# Designing a minibinder against an alphaproteobacterial thioesterase domain

A tyrosine, with its broad ring and polar tip, marks this site on a thioesterase domain-containing protein from Alphaproteobacteria. Around it, strands and loops mix hydrophobic and charged side chains.

Target sequence: MSSNSATNPLFPITQGNVEQVFDYIFAPWVKELGFKDFTVSEGYCSVILPLSNKVKFVTGSMCGQAIMAGVDTASGLASGTTERIGKGTVYQHTHFLSPAANDDYLFKAIVKSFRSSRAYVECDVASVRTMELVARGVSEFAY

Starting binder, 87 residues: DRVTIEVQLVRERGNRSNFGIVAKEDGELIRATMTVELDADGKLVKSEPPQFRPSSDGEPPSPELLERRAERFLAAVREEVERRRRQ

Backbone model:
């Protein structure tokens, strides 16, 4: 098996390779959270994080750490939908608008700007059941 | 038979616009993307079939259901294109 410099099988991230890229790039604990149903196109990623014992507070709400992880995961995948090699998160600001109670959550990330060495990404976090927004992230990713 | 459709512009390039679609149909979450062509006045003149990502928990939808969803999603995208034109 030969790896030629003409292609990089990890980038761009596409609908056809997103699950393999996720499995290859991300840390084991992120993969254990249970992200599923990846949808990808250029500058876009959506993914679902189901509620589980791994991600909830004692109150039953999805914890903020899981929300921040979902923002980073979806935003990172969206930023990687270009041929440039992603080098990781430079900045994330997550605004928690309301408790993420008792539901699965949909993360929708859109790259607002592909710059030479950075991507600027916004990510909405919404209840799968009601489609109500519970959090919003702003991130920058390096190339 | 409750249907809600959220349409969000993802990207514009030349005369082509790509939209992200999130819909709830009878409790099922449906996600898709759709690319359309606009004329010089911003009117929708052509669409490509939506690219669906159905829920992993359900049976694959029938071709008839996919066609009905595609018609519904095109209508929603056309309405969003028109809303943006009135801006």
């Amino acid at each position: 098996m030969s790896s030629n410099s003409a292609t990089n099988p990890l980038f761009p991230i596409t609908q056809g390779n997103v699950e393999q890229v996720f499995d290859y790039i991300f840390a084991p604990w992120v993969k254990e959270l249970g992200f599923k149903d990846f949808t990808v196109s250029e500058g876009y990623c959506s993914v679902i994080l189901p509620l589980s014992n791994k991600v909830k507070f004692v109150t039953g709400s999805m914890c903020g750490q899981a929300i921040m992880a979902g923002v980073d995961t979806a935003s990172g995948l969206a930023s990687g939908t270009t041929e440039r090699i992603g080098k990781g998160t430079v900045y994330q600001h997550t605004h928690f608008l309301s408790p993420a109670a008792n539901d699965d959550y949909l993360f929708k990330a859109i790259v607002k700007s592909f710059r030479s060495s950075r991507a600027y990404v916004e990510c909405d976090v919404a209840s799968v059941r009601t489609m109500e927004l519970v959090a919003r992230g702003v991130s920058e990713f390096a190339y | 038979d409750r249907v809600t459709i959220e349409v969000q512009l993802v990207r514009e390039r030349g005369n082509r616009s790509n939209f992200g679609i999130v819909a709830k149909e009878d409790g099922e979450l449906i996600r898709a993307t759709m690319t359309v062509e606009l004329d010089a006045d911003g009117k929708l003149v052509k669409s490509e079939p939506p690219q669906f990502r159905p829920s992993s928990d359900g049976e694959p939808p029938s071709p008839e259901l996919l066609e009905r969803r595609a018609e519904r999603f095109l209508a929603a995208v056309r309405e969003e294109v028109e809303r943006r034109r009135r801006q």

All structures and binding outcomes here were computed, and none was measured. The binder faced the site with three strands and a loop. Its first strand reached the target's Glu42, Tyr44, Lys108 and Ile110, its second lay near Met131, and its third crossed Asp37, Thr39 and Ser46. Each trial made replacements in the baseline, the best design up to that point.

## Trial 1: Val22Tyr/Leu29Tyr

Incorporating Val22Tyr/Leu29Tyr was predicted to reduce affinity sharply. The binder's Val22 had rested against the target's Leu106 and Met131, and its Leu29 against Ile48 and Val128. The variant could not be placed reliably. The rings may have crowded this hydrophobic patch, though neither was tested alone.

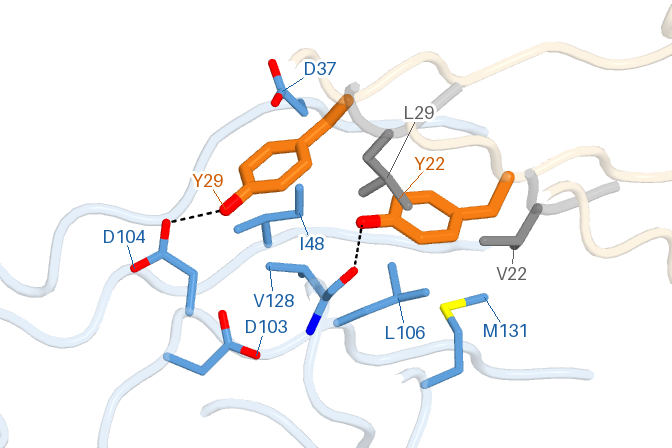
Val22Tyr/Leu29Tyr near target Ile48, Leu106, Val128 and Met131, with old side chains gray, new ones orange and target residues blue. Here and below, any dashes link polar atoms that lie close in one sampled model; the description keeps to bonds found in a majority of the models.

## Trial 2: Thr33Val

Thr33Val was expected to improve binding greatly. Both side chains, on the third strand, lay against the target's Tyr44. Valine keeps threonine's shape but exchanges its hydroxyl for a methyl, probably a better neighbor for an aromatic ring. The binder's Ser56 also gained a hydrogen bond to target Lys36. This variant became the baseline.

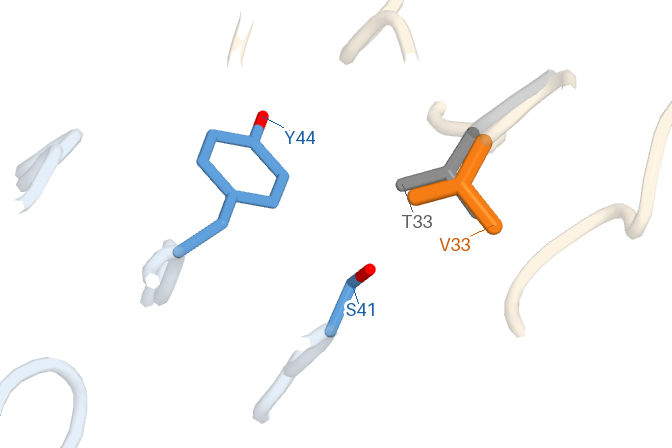
Thr33Val beside target Ser41 and Tyr44.

## Trial 3: Thr4Lys

Predicted binding under Thr4Lys was preserved. Threonine, early in the first strand, had only grazed the target's Met131, whereas the longer lysine settled against it. The added contact brought no clear benefit, and threonine stayed.

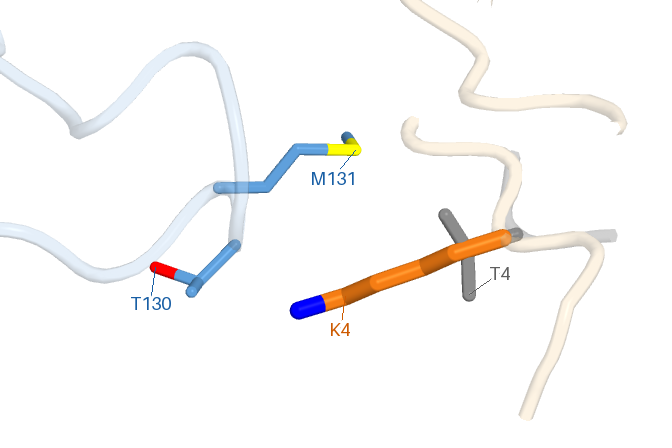
Thr4Lys near target Thr130 and Met131.

## Trial 4: Ser17Leu/Arg31Gln

Incorporating Ser17Leu/Arg31Gln reduced modelled affinity. Binder position 17 made no lasting contact in either form. On the third strand, Arg31 had hydrogen-bonded to the target's Asp37 backbone, Thr39, and both the backbone and side chain of Ser46. The shorter glutamine kept bonds to Asp37 and Ser46 but lost Thr39. That thinner network was the likelier cause, and the pair was dropped.

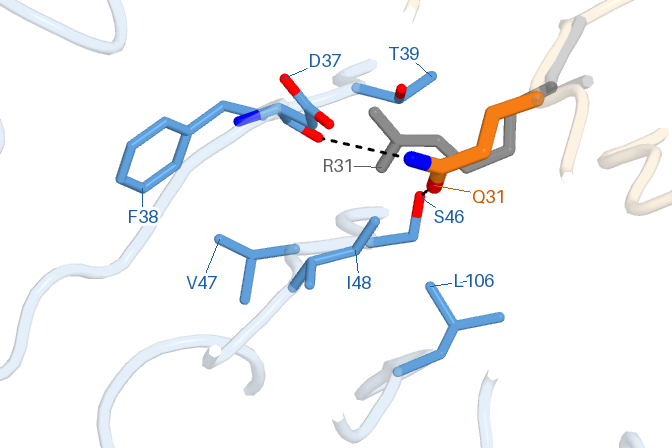
Arg31Gln among target Asp37, Thr39 and Ser46.

## Trial 5: Val10Ala

Val10Ala was expected to weaken binding greatly. Alanine, on the first strand, still met the target's Tyr44, as valine had, while the binder's Ser56 lost hydrogen bonds to Lys36 and Asp37. The local contacts did not explain so large a drop. Valine was retained.

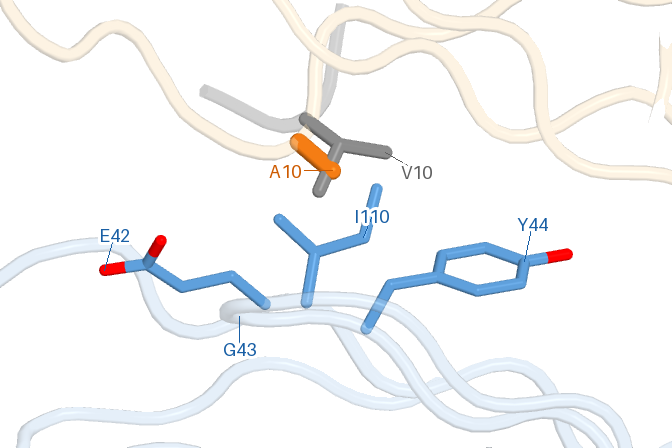
Val10Ala near target Gly43, Tyr44 and Ile110.

## Trial 6: Leu29Ile

Predicted binding under Leu29Ile was severely impaired. Leucine had lain against the target's Ile48 and Val128, but the variant found no dependable placement. Isoleucine is the same size and branches closer to the backbone, so shape apparently mattered as well as hydrophobicity. The baseline stood.

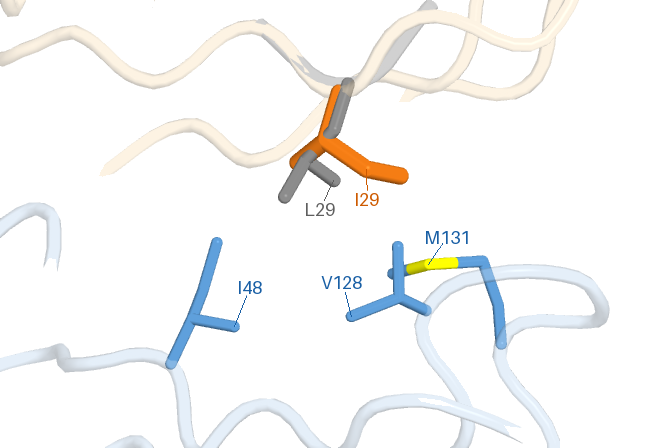
Leu29Ile, overlaid on the earlier design's pose, near target Ile48, Val128 and Met131.

## Trial 7: Gly20Ala/Lys24Leu

Incorporating Gly20Ala/Lys24Leu boosted predicted affinity. On the second strand, alanine's methyl rested on the target's Tyr44, which glycine had hardly reached. Leu24 gave up lysine's hydrogen bond to the target's Val128 backbone and spread its contact from Met131 to Arg129 and Thr130. Either gain in nonpolar contact could have helped. Both replacements entered the baseline.

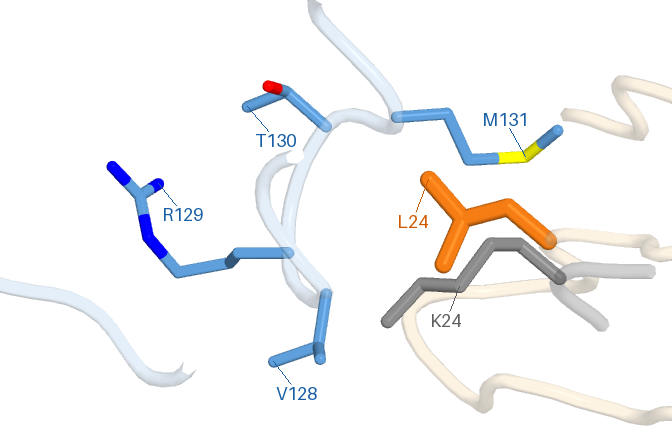
Lys24Leu against the target loop from Val128 to Met131.

## Trial 8: Arg53Tyr

Arg53Tyr was expected to leave binding about as it was. Like arginine, tyrosine at this loop position lay against the target's Gln15 and Thr39 and hydrogen-bonded to the Val40 backbone. A positive charge therefore seemed unnecessary here. Arginine remained.

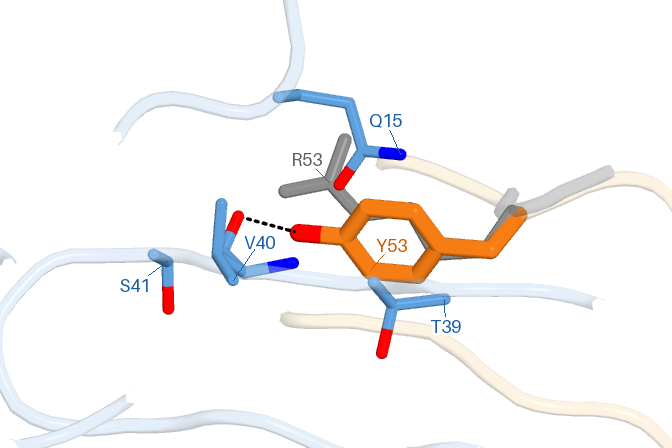
Arg53Tyr near target Gln15, Thr39 and Val40.

## Trial 9: Leu24Glu/Arg31Asn

Modelled binding under Leu24Glu/Arg31Asn was severely impaired, and the variant was discarded. No trustworthy complex emerged. Glutamate put a charge where leucine had covered the target's Arg129 to Met131, and asparagine was probably too short to span Asp37, Thr39 and Ser46. Their effects could not be separated.

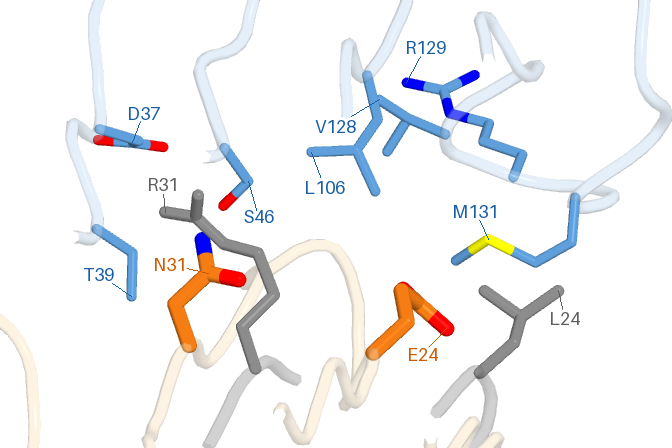
Leu24Glu/Arg31Asn near target Asp37, Thr39, Ser46, Arg129 and Met131.

## Trial 10: Gln8Asp/Val10Ala

Incorporating Gln8Asp/Val10Ala was predicted to boost affinity. Aspartate turned glutamine's hydrogen bond with the target's Lys108 into a salt bridge and stayed against Ile110. Ala10 lost valine's contacts with Tyr44 and Ile110 but kept Gly43, and the binder's Asn18 gained a hydrogen bond to the Glu42 backbone.

Val10Ala had been costly alone in trial 5, so its effect may have depended on Asp8 or on the replacements from trial 7. The pair was carried forward.

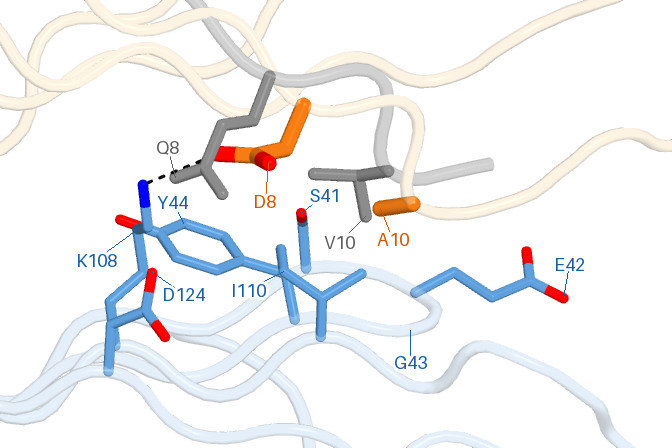
Gln8Asp/Val10Ala near target Gly43, Tyr44, Lys108 and Ile110.

## Trial 11: Arg31Tyr/Ser56Asp

Arg31Tyr/Ser56Asp was expected to weaken binding greatly. Tyrosine touched the target's Asp37 and Thr39 but made none of arginine's hydrogen bonds. In the binder's loop, Asp56 exchanged serine's hydrogen bonds to Asp37 for a close approach of like charges. Both plausibly hurt, and neither was kept.

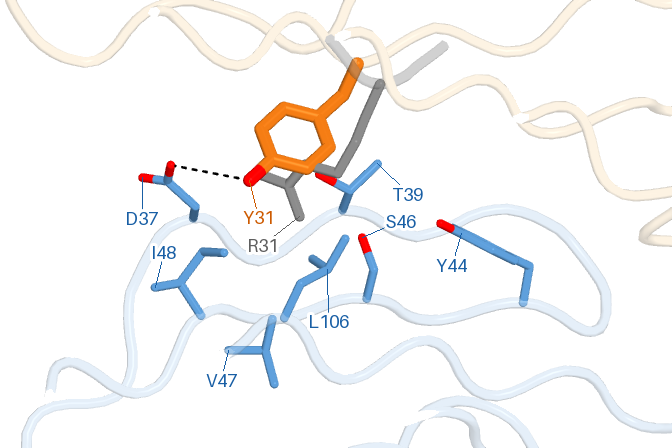
Arg31Tyr among target Asp37, Thr39 and Ser46.

## Trial 12: Arg11Leu/Leu29Val

Predicted binding under Arg11Leu/Leu29Val was impaired. On the first strand, Leu11 still touched the target's Glu42 and Phe114 but could not form arginine's salt bridge with Glu42. The shorter Val29 held Val128 and lost Leu106. Either loss could have accounted for the decline, and the baseline was unchanged.

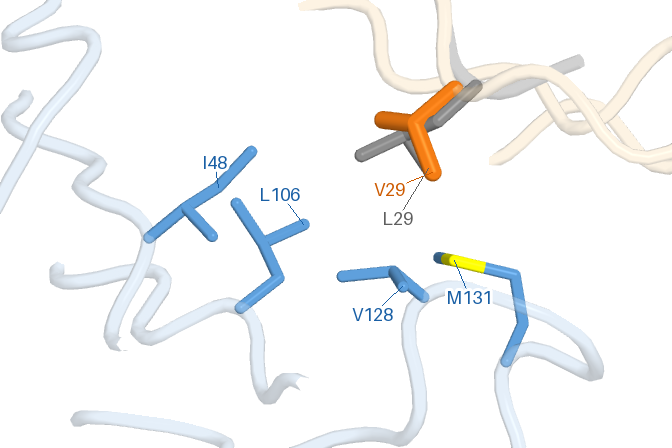
Leu29Val near target Ile48, Leu106 and Val128.

## Trial 13: Arg31Gln/Leu65Glu

Incorporating Arg31Gln/Leu65Glu sharply reduced computed affinity. Of arginine's hydrogen-bond partners on the target, glutamine retained only Ser46. Binder position 65, in a helix, had no persistent target contact before or after, though a charge there might have disturbed the fold. As in trial 4, suspicion fell on losing Arg31, and the pair was set aside.

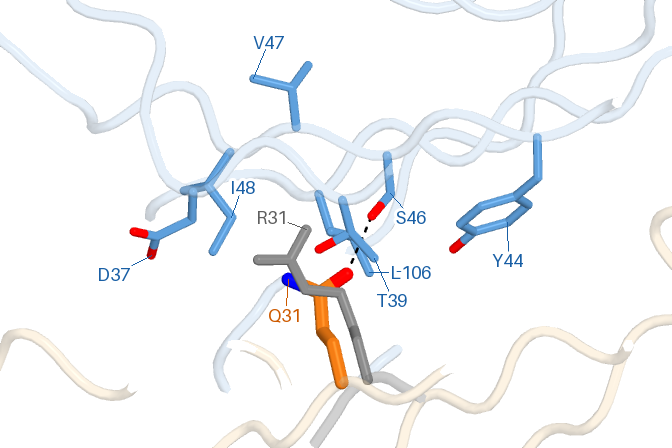
Arg31Gln near target Asp37, Thr39, Ser46 and Leu106.

## Trial 14: Thr4Gln/Asp8Gln

Thr4Gln/Asp8Gln was expected to weaken binding. Gln4 only brushed the target's Met131, where threonine now rested, and Gln8 made a neutral hydrogen bond to Lys108 in place of the salt bridge. The binder's Asn18 also lost its bonds to Ser41 and Glu42. This supported a role for Asp8 without isolating it. The baseline held.

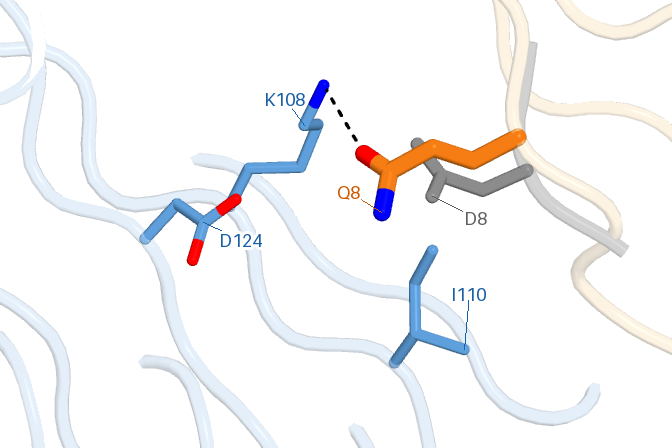
Asp8Gln beside target Lys108 and Ile110.

## Trial 15: Ala10Thr

Modelled binding under Ala10Thr was preserved. Threonine reached the target's Tyr44 and Ile110 instead of Gly43, while the binder's Asn18 lost its hydrogen bonds to Ser41 and Glu42. Gains and losses may have cancelled, and alanine stayed.

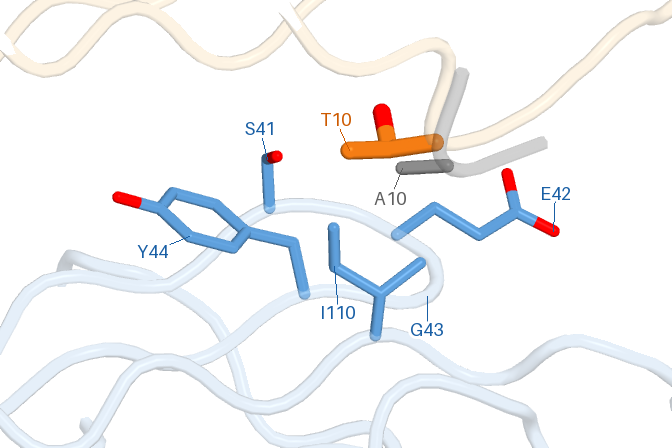
Ala10Thr near target Gly43, Tyr44 and Ile110.

## Trial 16: Arg13Lys/Leu24Val

Incorporating Arg13Lys/Leu24Val did not appreciably alter predicted affinity. Lysine, on the first strand, maintained the salt bridge with the target's Glu42. Valine lost Thr130 but still met Arg129 and Met131. Each preserved the chemistry of its position, which probably explained the tolerance. Neither was adopted.

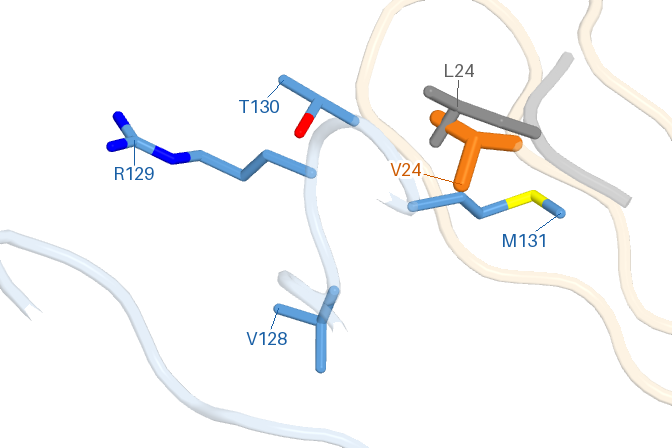
Leu24Val beside target Arg129, Thr130 and Met131.

## Trial 17: Leu9Phe/Ser56Asp

Leu9Phe/Ser56Asp was expected to weaken binding. Phenylalanine, like leucine, only skimmed the target's Ile110. Asp56 again lost serine's hydrogen bonds and brought a negative charge near Asp37, and the binder's Asp57 lost its salt bridge with Lys36. The aspartate was the likelier cause, and the pair was dropped.

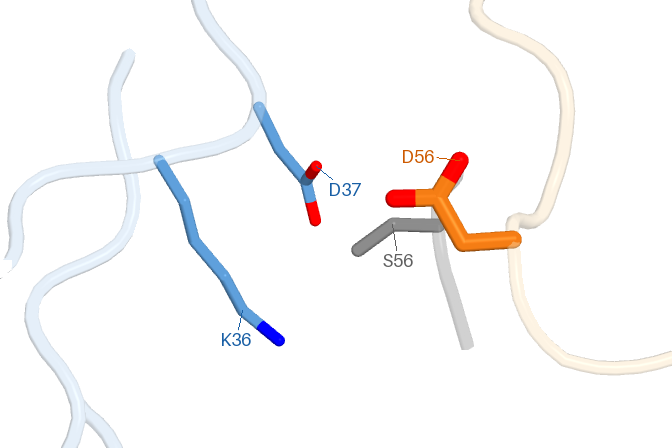
Ser56Asp near target Lys36 and Asp37.

## What this target wants from a binder

The best design came from trial 10 and carried Gln8Asp/Val10Ala/Gly20Ala/Lys24Leu/Thr33Val. It was predicted to bind far better than the starting design, with a confidently modelled interface.

Final binder: DRVTIEVDLARERGNRSNFAIVALEDGELIRAVMTVELDADGKLVKSEPPQFRPSSDGEPPSPELLERRAERFLAAVREEVERRRRQ

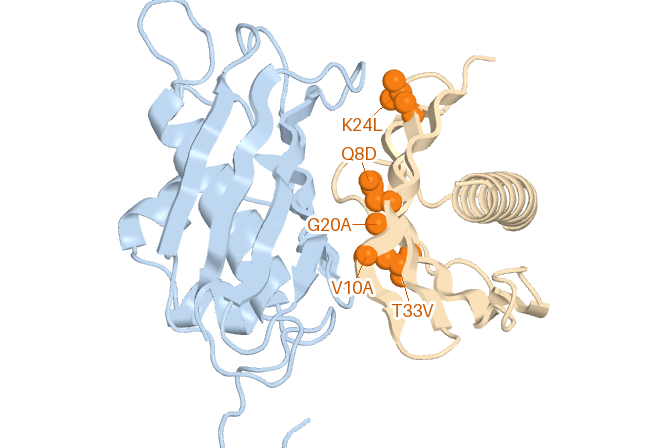
The final complex, with the target pale blue, the binder pale orange and side chains that differ from the start as orange spheres.

The predictions favored small nonpolar side chains against the target's Tyr44: valine at binder position 33, the clearest single gain, and perhaps alanine at 20. Along the target's patch of Leu106, Val128 and Met131, they favored aliphatic residues, with valine at 22, leucine or valine at 24, and specifically leucine at 29.

The preferred polar contacts centered on binder Arg31, spanning the target's Asp37, Thr39 and Ser46. Every variant lacking it fared worse, though each carried another replacement. The models also favored acidic Asp8 opposite Lys108, basic residues at 11 and 13 opposite Glu42, and neutral Ser56 beside Asp37. Binder positions 4 and 53 allowed some variation, while position 10 depended on context.

The predictions argued against branching near the backbone at 29 and, from paired replacements only, against tyrosines at 22 and 29, glutamate at 24, and aspartate at 56 facing the target's Asp37.